# Reading a minibinder's interface with CheW

A proline sits on a loop of CheW, a bacterial chemotaxis protein, offering a binder both a nonpolar ring and a backbone carbonyl. Nearby lie a histidine, a lysine and strands bearing isoleucines and an aspartate. A 64-residue, three-helix minibinder is modelled against this site.

The CheW target: MVLAATQTAGVTTNEHGNEEVQVVEFIIGDDKFAVNLFDVKEIVEASKITPLPHAPAYIRGIIDLRGEITTIVDLRQLLKITKGKSGDTEDLRFIVLDESVTDGKTGVVVDEVTSVLTVNVADIDQTSHGAGEDSHILGVIKKDVGEKGESKKELVIWIDMSGLIREAGGISQS

The starting binder: MKTKREKYIEWLVRFYAVKYHLDPEEVAELRAEFEGYEDSDLELTVRFLSEEYGPAAALLLENQ

Predicted structure:
């Protein structure tokens, strides 16, 4: 039975019957986020962004990525992140999205890409998804980061990147 | 005879002035902004807008 898997593409069932998703983990400000690995085409070192006058604030501008023009989106603006420091670091990366999930060549600028994870869906708190809050948050991943005997968890916010960008209306909304 | 850089800047200023209904002071400010761009940034911006707005925009560049 094929579920509505196209909305949850990237969730697979392992050899023990558990559902898993592969994600790219990244940092904006003080917060960690994750997007489905299947939505990512590539990750590149940040380069100079050419500004676009009169673009919406969430558009940082454009780059020439190997002869193809890619629009760079500022996730801090789209996610309305007001907490944490915003700064230029040597760790800045562009996460270039797969063309199947956006209508154009689009990338996002992030402060750092930390890892690629395989996450058991049982470790993801999805209780607020679709509850009338920000529908782009698919859930919260709870990671054990404590040392021996400590119960310390790190929260990683799992987001629907393609939905977030489409709802923002893109560059051509006038 | 205008240089390639001058043609790009004139194209860009005209494009934005028409699209956003800019007054002369806004046009002057935008021109000053583009005068600060590197040649490669001007070229990339012209290419981007030409692709977004199709053949009519591209023809303006060719008639420079």
């Amino acid at each position: 039975m094929v579920l509505a898997a196209t909305q949850t593409a990237g969730v697979t069932t392992n050899e023990h019957g558990n559902e898993e998703v592969q994600v790219v983990e990244f940092i904006i400000g003080d917060d960690k986020f994750a997007v489905n690995l299947f939505d990512v085409k590539e990750i590149v070192e940040a380069s100079k962004i050419t500004p676009l006058p009169h673009a919406p604030a969430y558009i940082r501008g454009i780059i020439d990525l190997r002869g193809e023009i890619t629009t760079i989106v500022d996730l801090r603006q789209l996610l309305k992140i007001t907490k944490g420091k915003s700064g230029d670091t040597e760790d800045l990366r562009f996460i270039v999205l797969d063309e199947s999930v956006t209508d154009g060549k689009t990338g996002v600028v992030v402060d750092e890409v930390t890892s690629v994870l395989t996450v058991n869906v049982a470790d993801i708190d999805q209780t607020s998804h679709g509850a009338g809050e920000d529908s782009h948050i698919l859930g919260v991943i709870k990671k054990d980061v404590g040392e021996k005997g400590e119960s310390k968890k790190e929260l990683v916010i799992w987001i629907d990147m393609s939905g977030l960008i489409r709802e923002a209306g893109g560059i051509s909304q006038s | 005879m205008k240089t390639k850089r001058e043609k790009y800047i004139e194209w860009l200023v005209r494009f934005y002035a028409v699209k956003y209904h800019l007054d002369p002071e806004e046009v002057a400010e935008l021109r000053a902004e583009f005068e600060g761009y590197e040649d490669s940034d001007l070229e990339l911006t012209v290419r981007f807008l030409s692709e977004e707005y199709g053949p009519a925009a591209a023809l303006l560049l060719e008639n420079q």

All structures and binding effects described here come from computation, so however reasonable they look, they remain unmeasured predictions. Every substitution is made in the binder, and each design is built from and compared with the incumbent, the best design so far.

## 1. Position 44

What happens with glutamate in place of Leu44, on the third helix?

Predicted binding is far weaker. Leu44 rests against CheW's Ile62, Ile63, Asp64 and Ile69, whereas the variant cannot be placed reliably. A carboxylate probably suits neither the greasy isoleucines nor the negatively charged aspartate.

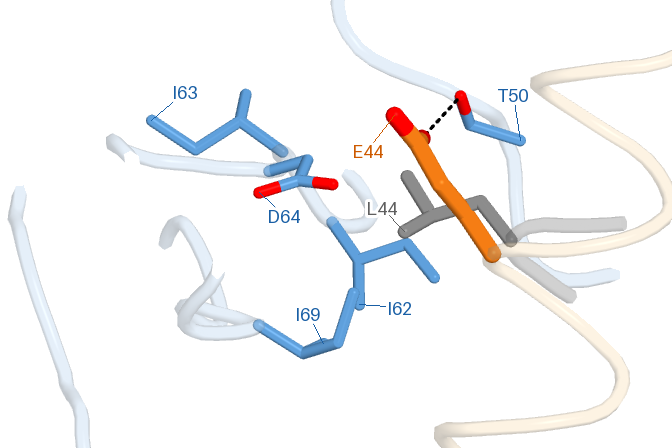
Glutamate (orange) in place of Leu44 (gray), with CheW residues in blue, including Ile62, Asp64 and Ile69. Only one of the repeated predictions is pictured each time, with dashes for its possible hydrogen bonds; only those that persist from model to model count as bonds in the text.

## 2. Positions 20, 44 and 47

How does a design fare with threonine in place of Tyr20, phenylalanine in place of Leu44 and isoleucine in place of Arg47?

It is expected to be a much weaker binder, and its placement is uncertain. In the incumbent, Tyr20 leans on the target's His54, while Arg47 forms a salt bridge with Asp64 and a hydrogen bond to Gly67's backbone. Isoleucine can make neither bond, and phenylalanine may crowd the leucine's space, but these effects cannot be separated.

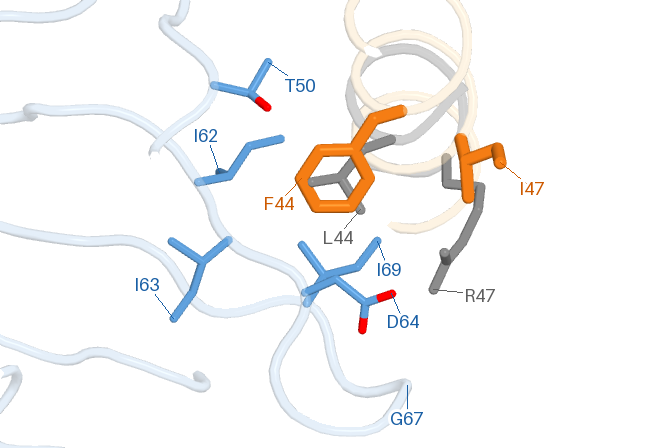
Phenylalanine in place of Leu44 and isoleucine in place of Arg47, near CheW's Ile62, Asp64, Gly67 and Ile69.

## 3. Positions 34, 37 and 47

What follows from arginine in place of Phe34, aspartate in place of Tyr37 and glycine in place of Arg47?

The combination is predicted to be severely damaging. No dependable binding arrangement emerges. Phe34, on the second helix, normally meets CheW's Pro53, and Tyr37, in the following loop, hydrogen-bonds to the backbone of Pro51. Both rings give way to charges as the arginine side chain at 47 disappears, so any of the changes could be responsible.

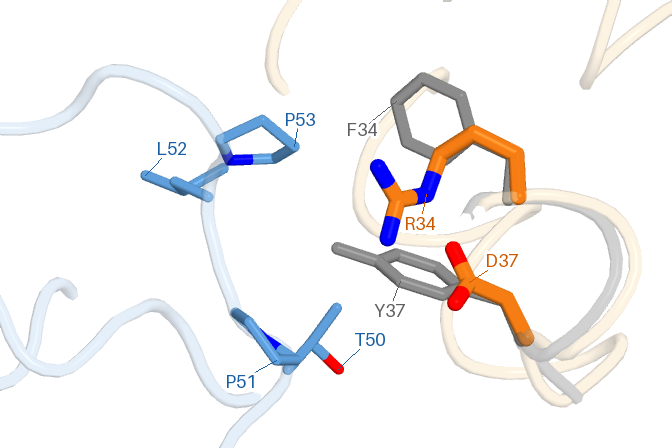
Aspartate in place of Tyr37 and arginine in place of Phe34, laid onto the incumbent's pose beside CheW's Pro51 and Pro53.

## 4. Position 37

What does histidine in place of Tyr37 do on its own?

It is predicted to impair binding. Histidine touches the target's Pro51 but loses the backbone hydrogen bond, presumably for lack of reach. A new salt bridge between the binder's Glu38 and CheW's Lys48 does not make up the difference.

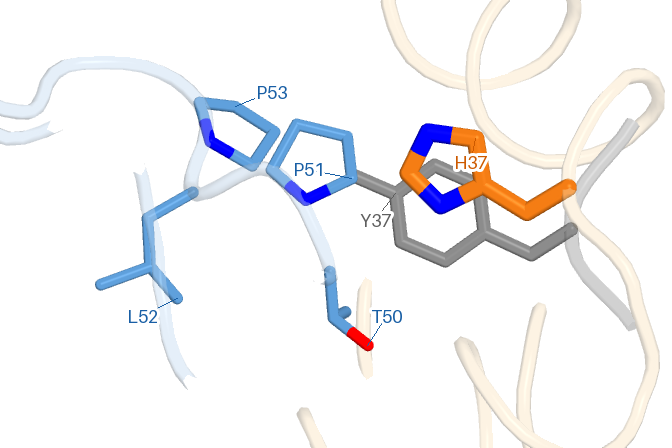
Histidine in place of Tyr37, beside CheW's Thr50 through Pro53.

## 5. Positions 22, 34 and 44

What is the effect of threonine in place of Leu22, leucine in place of Phe34 and alanine in place of Leu44?

Predicted binding is much weaker, with no trustworthy model of the complex. Leu22 only grazes CheW's His54, so the likelier causes are the smaller side chains facing its Pro53 and its isoleucines. Alanine in particular would leave much of that nonpolar patch uncovered.

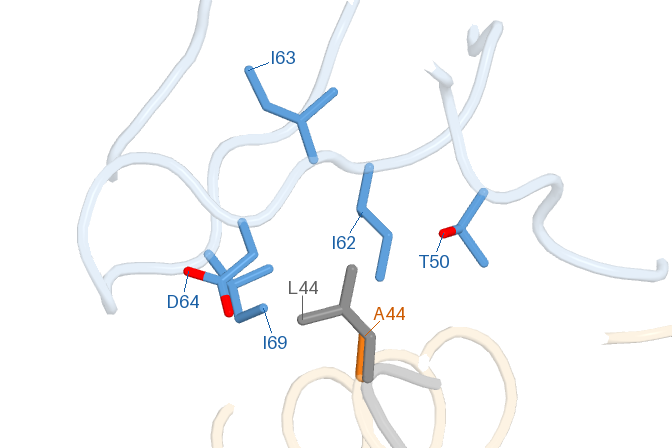
Alanine in place of Leu44, near CheW's Ile62, Ile63, Asp64 and Ile69.

## 6. Position 34

How much does tyrosine in place of Phe34 matter?

This single added hydroxyl is predicted to impair binding greatly. The ring still meets the target's Pro53, but the binder's Tyr16 no longer lies against that proline. The hydroxyl may disturb the fit of the rings around it, although the contacts hardly explain so large an effect.

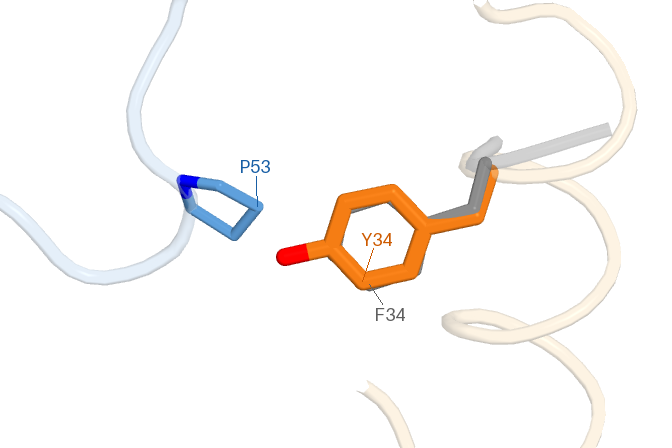
Tyrosine in place of Phe34, next to CheW's Pro53.

## 7. Positions 22, 38 and 41

What comes of proline in place of Leu22, phenylalanine in place of Glu38 and methionine in place of Asp41?

A far weaker binder is expected. Asp41, on the third helix, forms a salt bridge with CheW's Lys48 and a hydrogen bond with Thr50. Methionine touches both but supplies neither bond, a plausible cause of the decline. Loop positions 22 and 38 also lose their faint contacts, and proline could distort its loop.

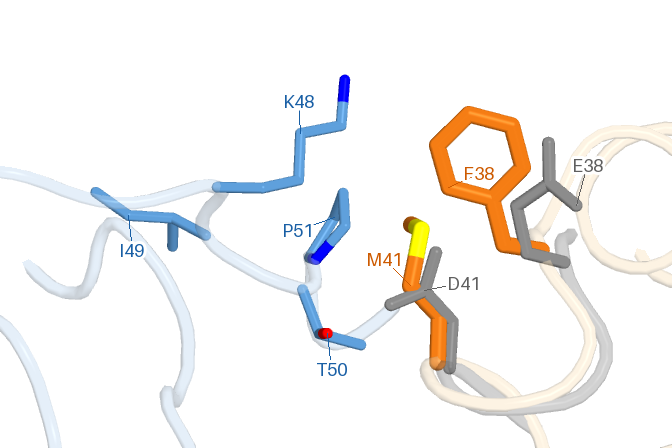
Methionine in place of Asp41 and phenylalanine in place of Glu38, near CheW's Lys48 and Thr50.

## 8. Position 45

What happens with valine in place of Thr45, on the third helix?

Predicted binding is stronger, and this design becomes the incumbent. Threonine only brushes the target's Thr50, Pro51, Leu52 and Ile62, while valine settles against Leu52. The two side chains have nearly the same shape, so the gain probably comes from presenting a methyl group instead of a hydroxyl to a nonpolar neighbor.

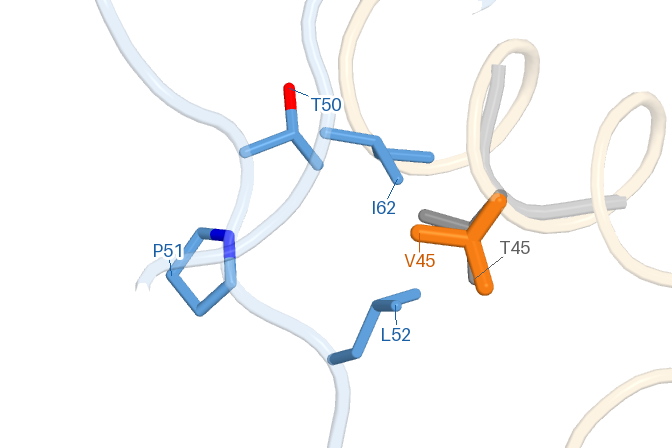
Valine in place of Thr45, near CheW's Thr50, Pro51, Leu52 and Ile62.

## 9. Positions 19, 44 and 48

How does a design fare with glutamate in place of Lys19, alanine in place of Leu44 and leucine in place of Phe48?

Together they are predicted to be highly damaging, and the binder finds no convincing position. Lys19 is peripheral, but Phe48 lies against CheW's Leu52, Ile62 and Ile69. Shrinking it along with Leu44 probably hollows out the hydrophobic center of the interface, though neither change is isolated.

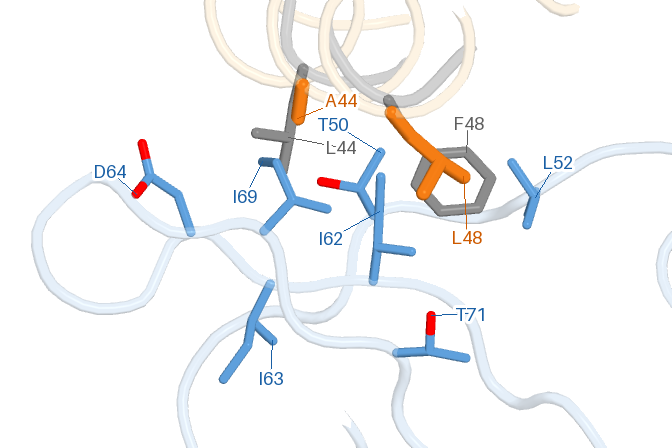
Leucine in place of Phe48 and alanine in place of Leu44, facing CheW's Leu52, Ile62 and Ile69.

## 10. Positions 33, 44 and 47

What follows from alanine in place of Glu33, valine in place of Leu44 and lysine in place of Arg47?

The design is expected to be a weaker binder. Valine touches CheW's Thr50 and Ile62 but misses Ile63, Asp64 and Ile69. Lysine keeps the hydrogen bond to the target's Gly67 yet loses the Asp64 salt bridge, and alanine gives up a light touch on Pro53. Keeping the same chemical class, it seems, does not guarantee the same reach.

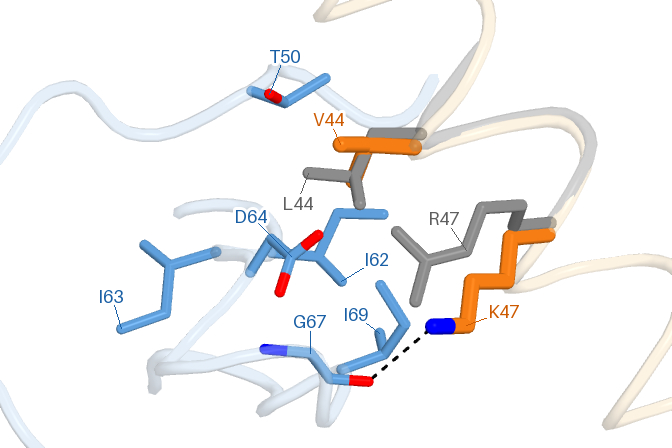
Valine in place of Leu44 and lysine in place of Arg47, near CheW's Ile62, Asp64 and Gly67.

## 11. Positions 7, 30 and 56

What is the effect of glutamine in place of Lys7, isoleucine in place of Leu30 and glutamate in place of Ala56?

The set is predicted to improve binding, and all three join Val45 in the new incumbent. Isoleucine, on the second helix, meets the target's Pro53 as leucine does, and positions 7 and 56 make no lasting contact before or after. The contacts do not explain the gain, and no one substitution can claim it.

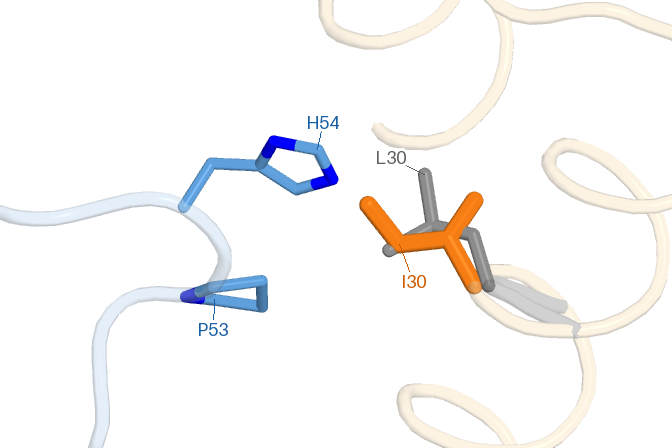
Isoleucine in place of Leu30, beside CheW's Pro53 and His54.

## 12. Positions 2, 19 and 21

What comes of leucine in place of Lys2, arginine in place of Lys19 and glycine in place of His21?

They are predicted to be tolerated, with little change, and the incumbent stays. None of the original residues engages CheW consistently, and arginine merely skims its Ser172 and Ser174. These positions appear to lie outside the working interface.

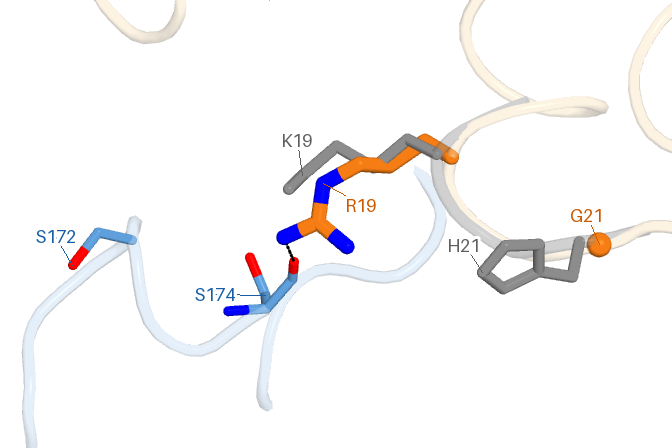
Arginine in place of Lys19 and glycine in place of His21, with CheW's Ser172 and Ser174.

## 13. Positions 16, 20 and 37

What happens with isoleucine in place of Tyr16, histidine in place of Tyr20 and aspartate in place of Tyr37?

Predicted binding is far weaker. The new first-helix residues still touch the target's loop, but isoleucine cannot reproduce Tyr16's hydrogen bond to the backbone of CheW's Pro53. Aspartate loses hold of the target's Thr50 and Pro51. The disruption seems to spread, since the binder's Ile30 leaves Pro53 and its Asp41 loses the bridge to CheW's Lys48.

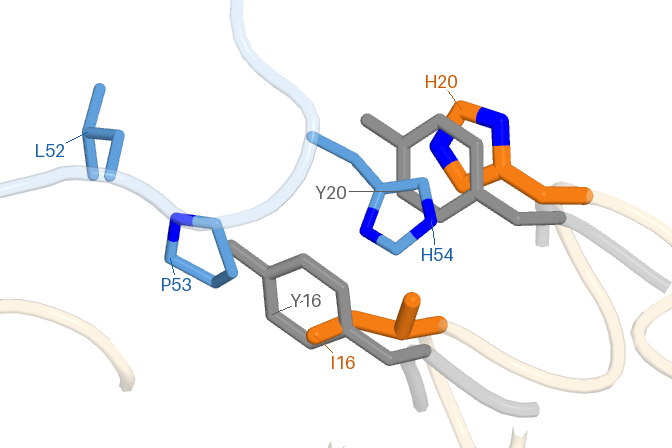
Isoleucine in place of Tyr16 and histidine in place of Tyr20, beside CheW's Pro53 and His54.

## 14. Position 37

What does isoleucine in place of Tyr37 do on its own?

It is predicted to impair binding severely. Tyrosine lies along CheW's Thr50 and Pro51 and hydrogen-bonds to the latter's backbone; isoleucine does neither. Together with the histidine design, this suggests that the position needs both a long ring and a donor at its tip.

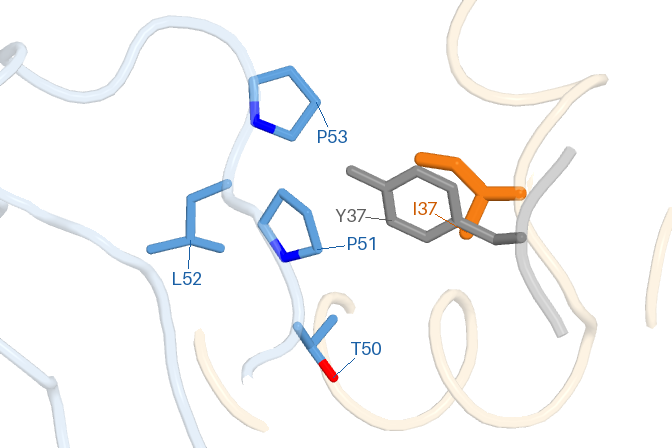
Isoleucine in place of Tyr37, near CheW's Thr50 and Pro51.

## 15. Position 50

How much does arginine in place of the binder's Ser50 matter?

Predicted binding is essentially unchanged, so the incumbent is kept. Although this position is on the third helix, neither side chain makes sustained contact with CheW. The added charge presumably faces solvent.

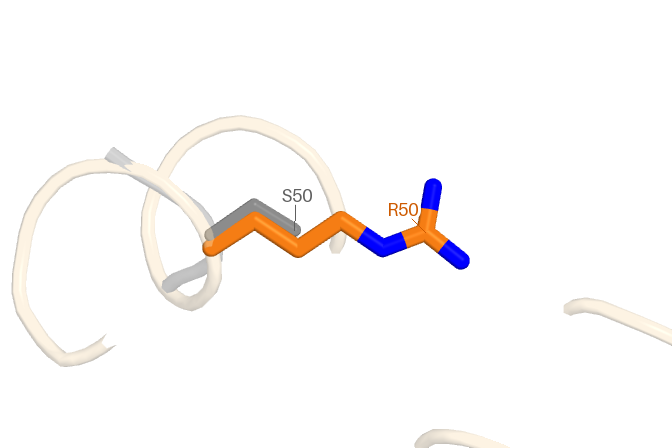
Arginine in place of Ser50, with no CheW residue close enough to be drawn.

## 16. Positions 16, 22 and 30

How does a design fare with leucine in place of Tyr16, histidine in place of Leu22 and tyrosine in place of Ile30?

It is expected to be a weaker binder. His22 and Tyr30 both gain hydrogen bonds to the target's His54, and Val45 now reaches Pro53. Leucine, however, loses Tyr16's contact with His54 and its bond to the Pro53 backbone. That loss may outweigh the additions, or the bulkier Tyr30 may fit poorly.

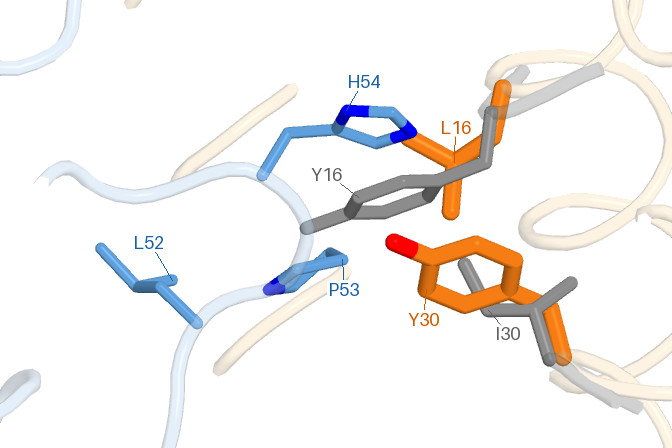
Leucine in place of Tyr16 and tyrosine in place of Ile30, beside CheW's Pro53 and His54.

## 17. Positions 20, 34 and 52

What follows from methionine in place of Tyr20, tyrosine in place of Phe34 and phenylalanine in place of Glu52?

The combination is predicted to be very damaging. Methionine scarcely reaches CheW's His54, though the binder's Ile30 now meets it, and phenylalanine loses Glu52's contact with the target's Ile171. Tyr16 again stops resting on CheW's Pro53, as with Tyr34 alone, so that substitution may account for much of the decline.

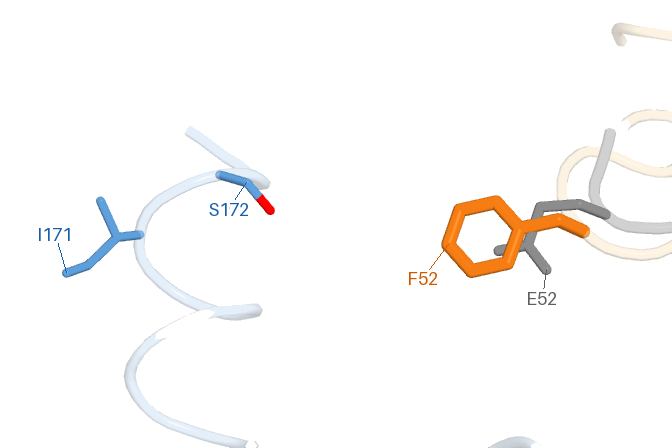
Phenylalanine in place of Glu52, near CheW's Ile171 and Ser172.

## 18. Position 53

What is the effect of phenylalanine in place of the binder's Tyr53?

It is predicted to be tolerated, without displacing the incumbent. Tyrosine grazes CheW's Ile171, whereas phenylalanine rests on Ser172. At this edge of the interface, the hydroxyl seems to matter little.

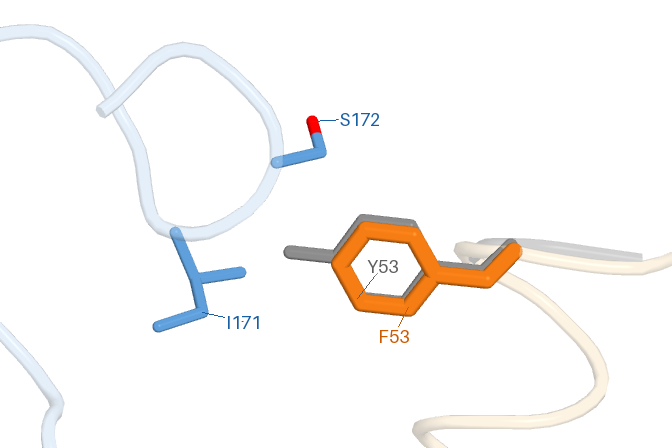
Phenylalanine in place of Tyr53, near CheW's Ile171 and Ser172.

## 19. Position 44

What does glutamate in place of Leu44 do in the present incumbent?

Predicted binding is weaker, though the drop is smaller than in the starting design. Glutamate hydrogen-bonds to the target's Thr50 and still touches Ile69, but leaves Ile62 and Ile63 and brings its negative charge close to Asp64. Repulsion and lost nonpolar contact probably outweigh the new bond.

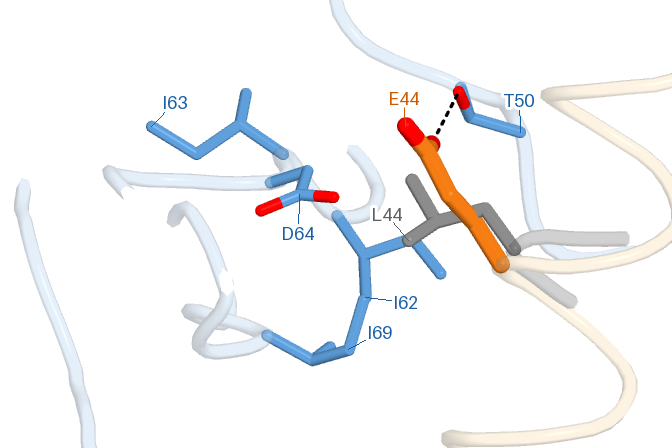
Glutamate in place of Leu44, near CheW's Thr50, Ile62, Asp64 and Ile69.

## What CheW wants from a binder

The best design overall comes from step 11. It carries glutamine in place of Lys7, isoleucine in place of Leu30, valine in place of Thr45 and glutamate in place of Ala56. Its interface is confidently modelled, and its predicted binding is stronger than the starting binder's.

Its sequence: MKTKREQYIEWLVRFYAVKYHLDPEEVAEIRAEFEGYEDSDLELVVRFLSEEYGPEAALLLENQ

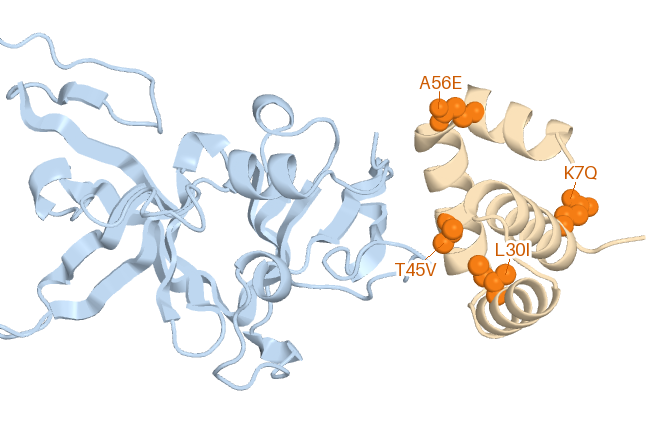
The final complex, with CheW in pale blue, the binder in pale orange and side chains that differ from the start as orange spheres.

The predictions favor a hydrophobic third helix over CheW's Leu52, Ile62 and Ile69, with leucine at 44, valine at 45 and phenylalanine at 48. On either side, Asp41 pairs with the target's Lys48 and Arg47 with its Asp64. Around CheW's Pro51, Pro53 and His54, they favor Tyr16 and Tyr37, whose hydroxyls reach the backbone, alongside Tyr20, Phe34 and an aliphatic residue at 30. Support is most direct for positions 34, 37, 44 and 45, since the others change only in combinations.

Binder positions 2, 19, 21, 50 and 53 appear to allow some freedom. The predictions argue against a negative charge at 44, a hydroxyl at 34 or 45, shorter side chains at 37, and combinations that shrink the hydrophobic center or give up its flanking salt bridges.